# Side chain replacements in a nanobody against PEP synthetase regulatory protein

The target is PEP synthetase regulatory protein from Enterobacteriaceae, and the sequence used here may be a single domain of it. The site combines helix, strand and loop, offering both nonpolar side chains and exposed backbone. All structures and binding effects below, however plausible, are computed predictions and have not been measured.

Target sequence: MILLGVSRCGKTPTSLYLAMQFGIRAANYPFIADDMDNLTLPTSLKPLQHKLFGLTIDPERLAAIREERRENSRYASLRQCRMEVAEVEALYRKNQIPCLNSTNYSVEEIATKILDIMGLNRRMY

Starting nanobody (VHH) sequence: QLQLVESGGGLVQAGGSMRLSCAASRNIDLLSMGWHRQAPGKQRELVAKIAGGRIVYADSVKGRFTISRDNTKNTVYLQMNSLKVEDTAVYYCAAIEGGNGRTYWGQGTQVTVSS

This is the structural model for those sequences.
Amino acid sequence: MILLGVSRCGKTPTSLYLAMQFGIRAANYPFIADDMDNLTLPTSLKPLQHKLFGLTIDPERLAAIREERRENSRYASLRQCRMEVAEVEALYRKNQIPCLNSTNYSVEEIATKILDIMGLNRRMY
Amino acid sequence: QLQLVESGGGLVQAGGSMRLSCAASRNIDLLSMGWHRQAPGKQRELVAKIAGGRIVYADSVKGRFTISRDNTKNTVYLQMNSLKVEDTAVYYCAAIEGGNGRTYWGQGTQVTVSS
């Protein structure tokens, strides 16, 4: 499984939880901010489309998370977050990548919903 | 918000074929769509699921059932071949919305396989 999403959308804690609790190997794929204009699926991921899962997040929540680490204009940060979220969601639609909005879910809930969405039954352990 | 309407169920003889359809009330491009079934006295189980480029089948139906979708018609299909009496169940269409993660269920359609 390969988790896609913007920086700070919850990819890393979710991939750790999937590995620790379900034994599912999940790699993170970071999008480079310089490539957000006309974001396209990297060629290296095209043969792996059946392994892709997208995380998204409300832009307002993303801006709040990012602002805690930077003292920038709140309006400009929200505008950037809206653009980034819009680009990744368009990527998911264009490539039919299954996705989940992480805004209102815990890491445990996100992991469980990923398994449900992808049809990965929990093995008995 | 999302309505799922199943059709195509009924009575069929063992060895026969049947196709179920599930029409969604809106676009299914980002939805995880699937079929579950519940036999009398048993828990509901996953039969088949399609999510993006990933297709999953229960072991009991592999090679006999095929899930497909037509995004232009907002419809998911389950083609059931080589039907067995053990396939007798109520079949439910299910969808998981990518945005909110909420699961939606259809009303179910009865499939009865007679020997």

Residues are numbered sequentially along each chain, without an antibody numbering scheme. In the starting model, all three of the binder's recognition loops, or CDRs, reach the target. In CDR1, L30 rests against target Y92 and R93, while S32 hydrogen bonds to the backbone of target I117. In CDR2, K49, A51 and R54 meet target D116, P98 and M118, respectively. In CDR3, I96 lies against target D116 and I117, and the backbone from G98 to G101 hydrogen bonds to target N101, Y105 and K113.

Each mutant is built from the best design so far and compared with it. All replacements are in the binder.

1. If we make N100T in CDR3, do we lose affinity? Result: no, we are predicted to gain it. Both residues hydrogen bond to target Y105 through their backbone, and elsewhere binder K49 loses its salt bridge to target D116, so the contacts do not explain the gain. Threonine's branched side chain may help hold the loop in shape. N100T is carried forward.

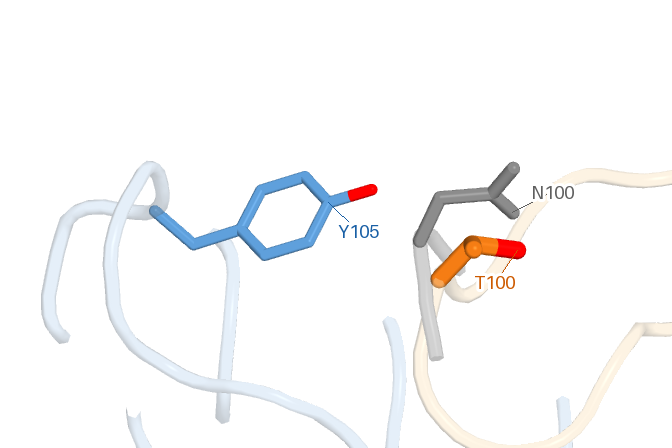
N100T beside target Y105, with the old side chain in gray, the new one in orange and the target in blue. Throughout, dashed lines are the polar contacts of just the one model drawn; some don't hold up in repeat predictions, and the text doesn't count them.

2. Before E97L goes on the order sheet, does it hurt binding? Result: yes, predicted binding suffers badly. Binder E97, in CDR3, has no steady contact with the target, yet with leucine there the nanobody cannot be placed reliably. The glutamate may matter indirectly, through its charge or its effect on the loop. E97 stays.

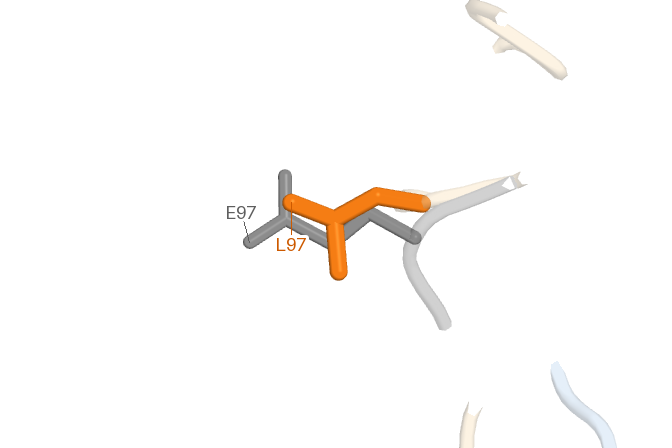
E97L overlaid on the earlier pose, with no target residue near enough to draw.

3. Does T100V make the binder less effective? Result: yes, it is predicted to bind far less effectively. The backbone bond to target Y105 gives way to a model with no dependable binding position. Valine is nearly threonine's shape, with a methyl in place of the hydroxyl. Since the polar asparagine also supports a complex, this CDR3 position probably needs a polar group, and T100 remains.

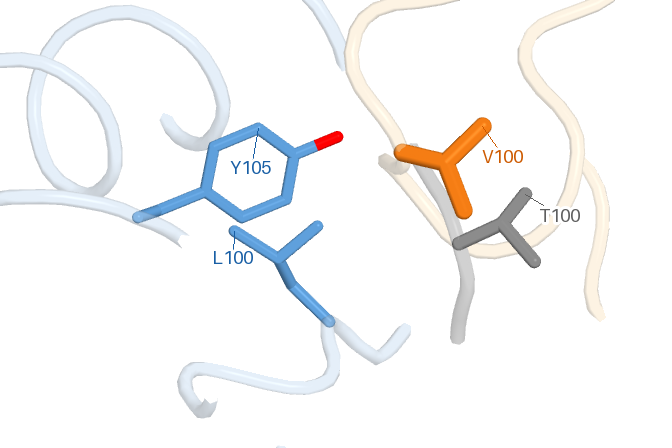
T100V overlaid on the earlier pose, near target L100 and Y105.

4. Would R54K/I96Y give a stronger or weaker binder? Result: much weaker, by prediction. In CDR2, R54 hydrogen bonds to the backbone of target M118 and lies against M118 and L120, while binder I96 covers target D116 and I117. The mutant has no convincing fit and is set aside. Tyrosine may be too large for its spot, but neither replacement is tested alone.

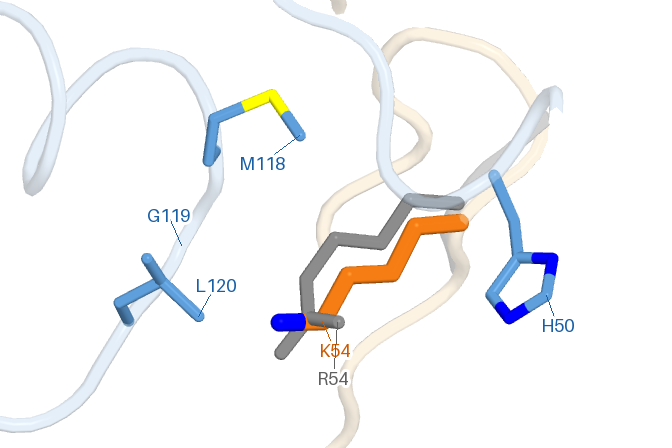
R54K overlaid on the earlier pose, near target H50, M118, G119 and L120.

5. Would dropping S32I/I96L from the panel mean missing a better binder? Result: no, drop it; computed binding declines steeply. Both original residues touch target I117, and the mutant's placement is uncertain. Isoleucine lacks the hydroxyl that serine can offer the target backbone, and leucine shifts the branch point at position 96. Either could spoil a close fit.

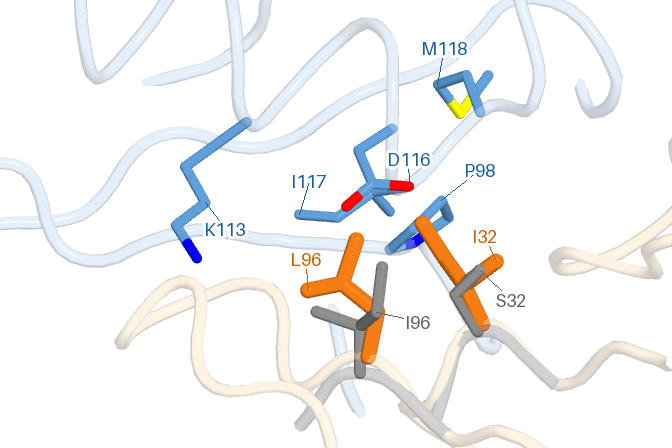
S32I/I96L overlaid on the earlier pose, near target P98, K113, D116, I117 and M118.

6. If we make R54F, do we lose affinity? Result: yes, predicted affinity falls sharply. A phenyl ring cannot reproduce arginine's hydrogen bond to the backbone of target M118, and no trustworthy complex emerges. A rigid, nonpolar ring may suit this part of CDR2 less well than a polar side chain, though the cause is unclear. R54 is retained.

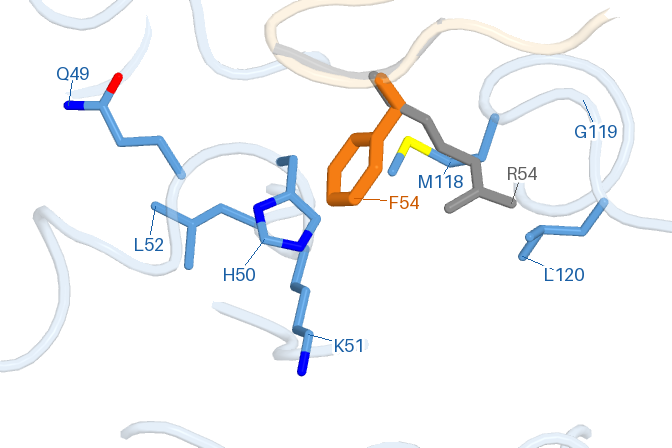
R54F overlaid on the earlier pose, near target Q49 to L52 and M118 to L120.

7. Before we order E97F, does it hurt binding? Result: yes, modelled binding suffers greatly. The glutamate has no lasting target contact to lose, but the mutant finds no clear position on the target. With leucine and phenylalanine both faring poorly, CDR3 seems to prefer a charged or polar residue here, so E97 stays.

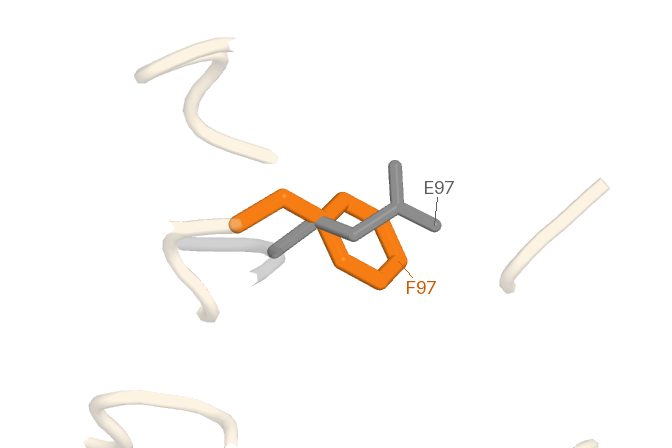
E97F overlaid on the earlier pose, with no target residue within drawing range.

8. Does L30N/G98W make the binder less effective? Result: no, it is predicted to be far more effective. In CDR3, G98 only grazes target C99, whereas W98 lies across target Q96, I97 and P98. In CDR1, N30 gives up leucine's contacts with target R93 and Q96. Binder A51 also gains contact with target M118, while binder K49 leaves target G119. Covering a target loop with the broad indole ring is the likeliest benefit, although the pair does not separate the two effects. Both replacements are carried forward.

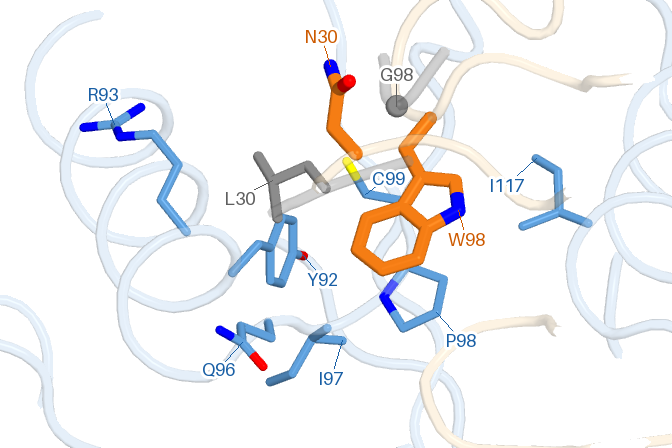
L30N/G98W with target Y92, R93, Q96 to C99 and I117.

9. Would you call K49Y/V56H a stronger or weaker binder? Result: far weaker in the prediction. In CDR2, K49 hydrogen bonds to the backbone of target D116, and V56 touches target G119. After the replacements the nanobody shifts: Y49 has no steady partner, and H56 hydrogen bonds to target R122. That new bond apparently cannot make up for the disturbed fit, and the pair is left behind.

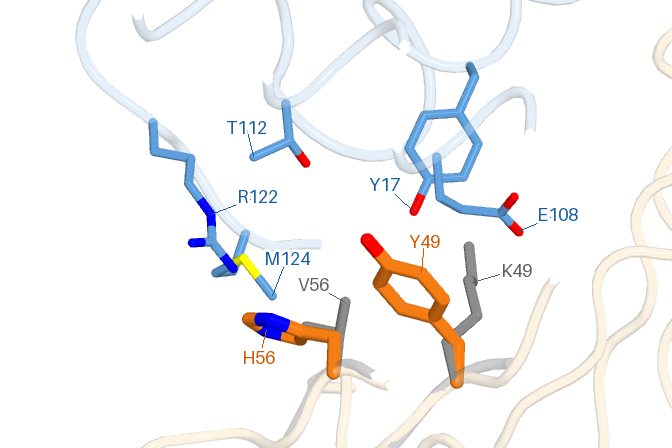
K49Y/V56H with the old binder overlaid on the new pose, near target Y17, E108, T112, R122 and M124.

10. Would leaving R54N off the panel mean missing a better binder? Result: no, it is expected to bind about the same. The shorter asparagine loses the hydrogen bond to the backbone of target M118 and only brushes H50 and M118. That bond therefore looks dispensable in this design, at least with a polar substitute. With nothing gained, R54 stays.

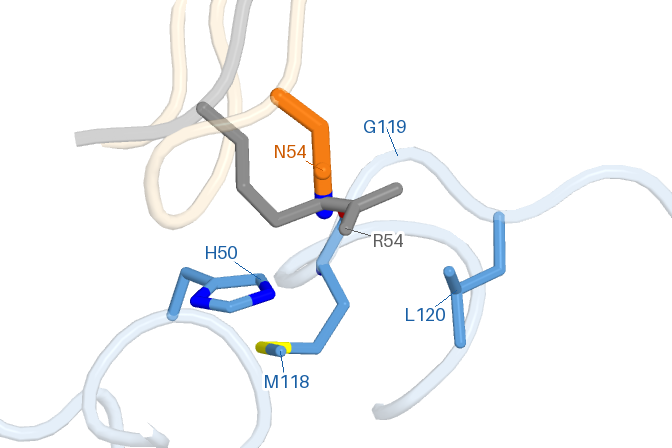
R54N with target H50, M118, G119 and L120.

11. If we make A51S/G101E, do we lose affinity? Result: yes, computed affinity drops a long way. Binder A51 touches target M118, and the backbone of binder G101 hydrogen bonds to target K113; the mutant has no reliable binding mode. Glutamate might look like a natural partner for that lysine, but CDR3 may need glycine's small size or flexibility. Serine also adds polarity at a nonpolar contact, so either could be responsible. Neither is kept.

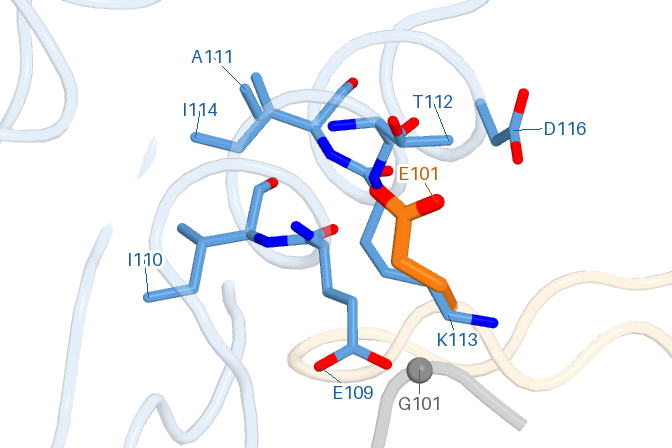
G101E overlaid on the earlier pose, near target E109 to I114 and D116.

12. Before G53V goes on order, does it hurt binding? Result: no, it is predicted to help. G53 in CDR2 has no steady target contact, while valine reaches target Q49, H50 and Q96. Neighboring binder R54 also settles against H50, though binder A51 and V56 ease away from target M118 and G119. A compact side chain appears to fill unused space, and G53V joins the best design so far.

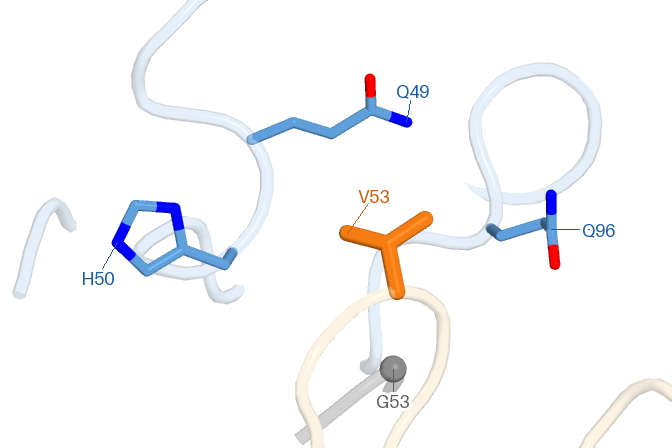
G53V with target Q49, H50 and Q96.

13. Does A51I/G101Q render the binder less effective? Result: yes, far less effective in the model. Binder A51 sits just within reach of target P98, I117 and M118, and binder G101 makes its backbone bond to target K113. With both enlarged, the complex becomes uncertain. Crowding at either position is a reasonable guess, and both small residues stay.

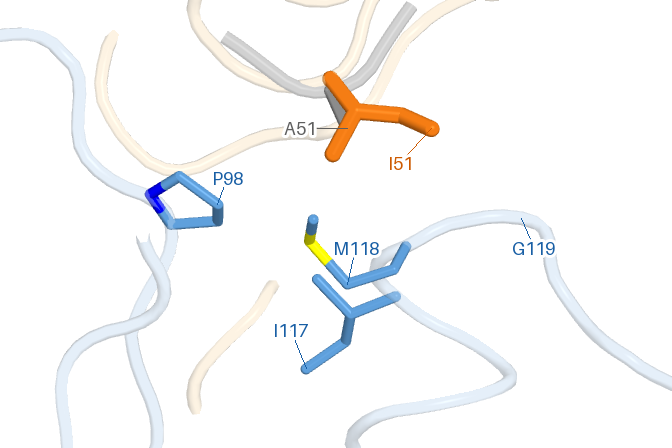
A51I with target P98, I117, M118 and G119.

14. Is R54N/W98A a stronger or weaker binder? Result: it is predicted to be much weaker. N54 keeps contact with target H50 but loses M118. A98 merely skims target C99, giving up tryptophan's coverage of Q96, I97 and P98. Because R54N alone is neutral in mutant 10, losing the indole probably does most of the damage, although that comparison predates G53V. The pair is discarded.

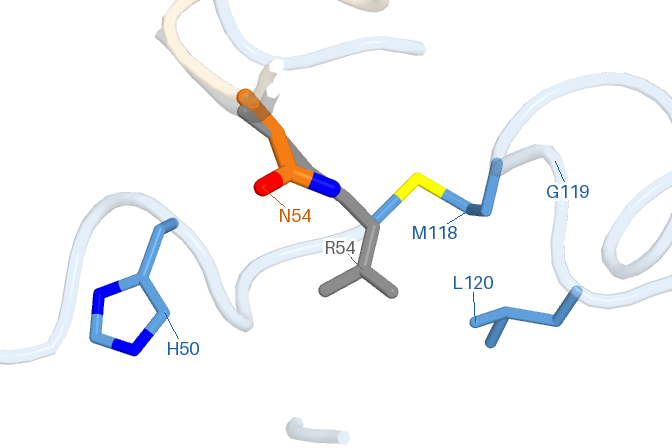
R54N beside target H50, M118, G119 and L120.

15. If we drop V53S/R54F, do we miss a better binder? Result: no, drop it; predicted binding declines. S53 touches target H50 and hydrogen bonds to its backbone, but loses Q49 and Q96. F54 lies against target H50, M118 and L120 without arginine's hydrogen bond. Binder A51 and V56 regain target M118 and G119. The new contacts seem not to repay the loss of valine's packing, arginine's polarity, or both.

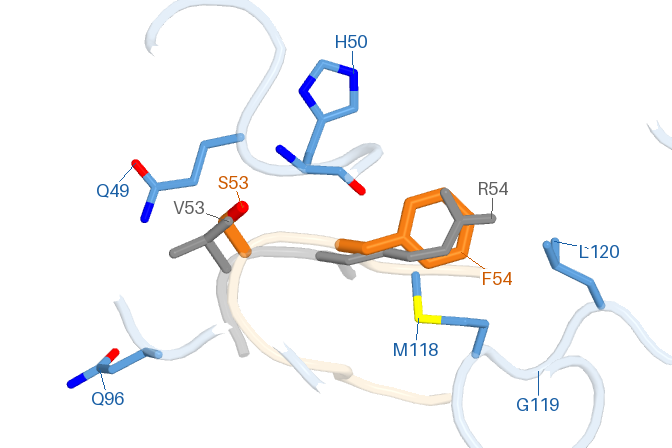
V53S/R54F with target Q49, H50, Q96 and M118 to L120.

16. If we make K49R/G99L, do we lose affinity? Result: no, predicted affinity is about the same. Arginine, long and positive like lysine, preserves the bond to the backbone of target D116. In CDR3, L99 keeps glycine's backbone hydrogen bonds with the backbone of target C99 and N101 and adds packing against C99. The existing bonds survive, but there is no clear gain, so the pair is not adopted.

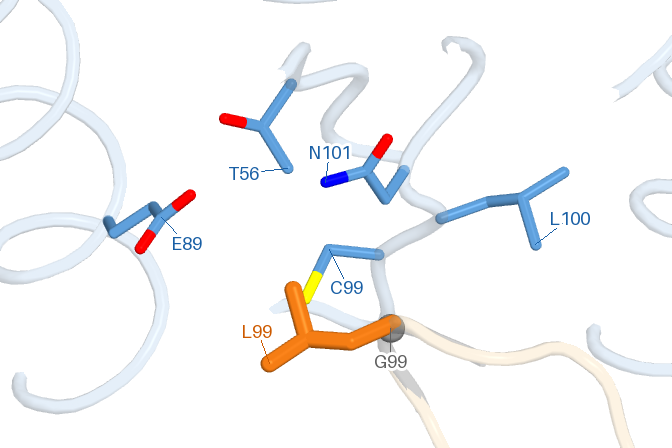
G99L with target T56, E89, C99, L100 and N101.

17. Before we add G99M to the order, does it hurt binding? Result: no, the computed effect is essentially neutral. Methionine keeps the backbone bonds to target C99 and N101 and leans on target T56 and C99, while binder V53 loses target Q96. Position 99 seems to work mainly by pairing its backbone with the target strand, whichever of these side chains it carries. G99 stays.

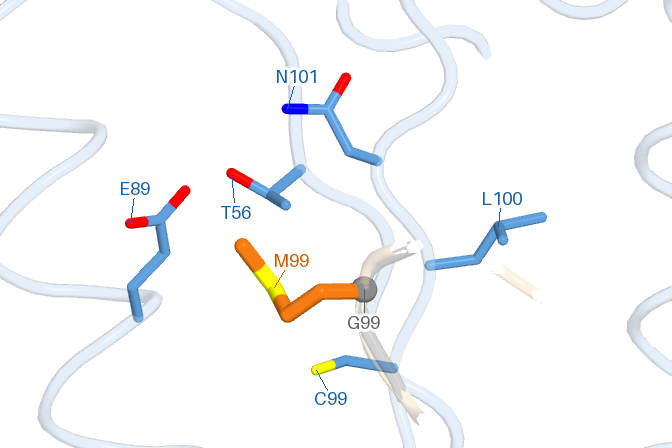
G99M with target T56, E89, C99, L100 and N101.

18. Would I96V/T103Y give a stronger or weaker binder? Result: neither; predicted binding is comparable. The smaller V96 keeps target I117 but loses D116. Further along CDR3, T103 only grazes target K113, whereas Y103 rests against target D116 and hydrogen bonds to it. A loss and a gain may cancel, or both may be minor. The pair is not carried forward.

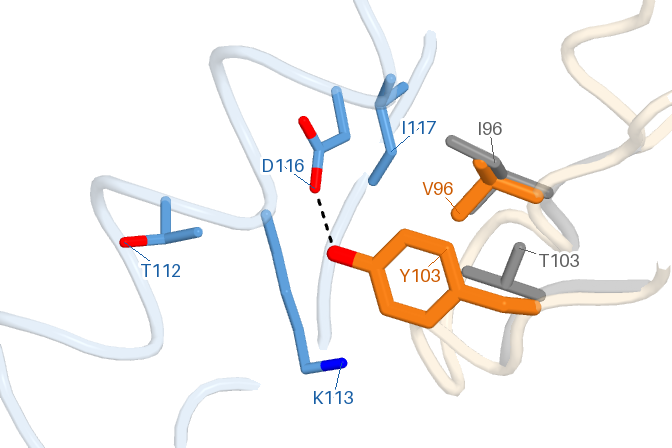
I96V/T103Y with target T112, K113, D116 and I117.

The best design overall is mutant 12, which carries L30N/G53V/G98W/N100T. It is predicted to bind far better than the starting nanobody, and its interface is modelled with confidence.

Final sequence: QLQLVESGGGLVQAGGSMRLSCAASRNIDNLSMGWHRQAPGKQRELVAKIAGVRIVYADSVKGRFTISRDNTKNTVYLQMNSLKVEDTAVYYCAAIEWGTGRTYWGQGTQVTVSS

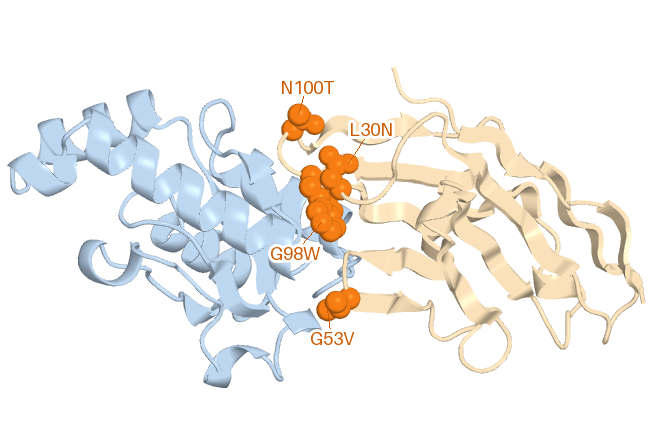
The whole final complex, with the target in pale blue, the binder in pale orange and side chains that differ from the start as orange spheres.

So what does this target want from a binder? The predictions favor a CDR3 whose backbone at positions 99 to 101 hydrogen bonds to target C99, N101, Y105 and K113, with threonine the best of the residues tried at 100. They also favor a broad aromatic side chain at binder position 98, so far paired with N30, over target Q96 to P98, and a compact nonpolar one at 53 against target Q49, H50 and Q96. Binder S32, K49 and R54 hydrogen bond to the backbone of the target helix from D116 to M118, though asparagine can stand in at 54, and binder I96 supplies aliphatic packing alongside.

The predictions argue against hydrophobic replacements at binder positions 97 and 100, even though neither position relies on a side chain contact with the target, and against phenylalanine at 54. More tentatively, because the evidence comes from paired replacements, they favor keeping S32, A51 and G101, avoiding tyrosine at 49 and 96, and leaving W98 at full size. Extra bulk at 99 or 103 is tolerated in the mutants tried, but the added contacts bring no clear gain in predicted binding.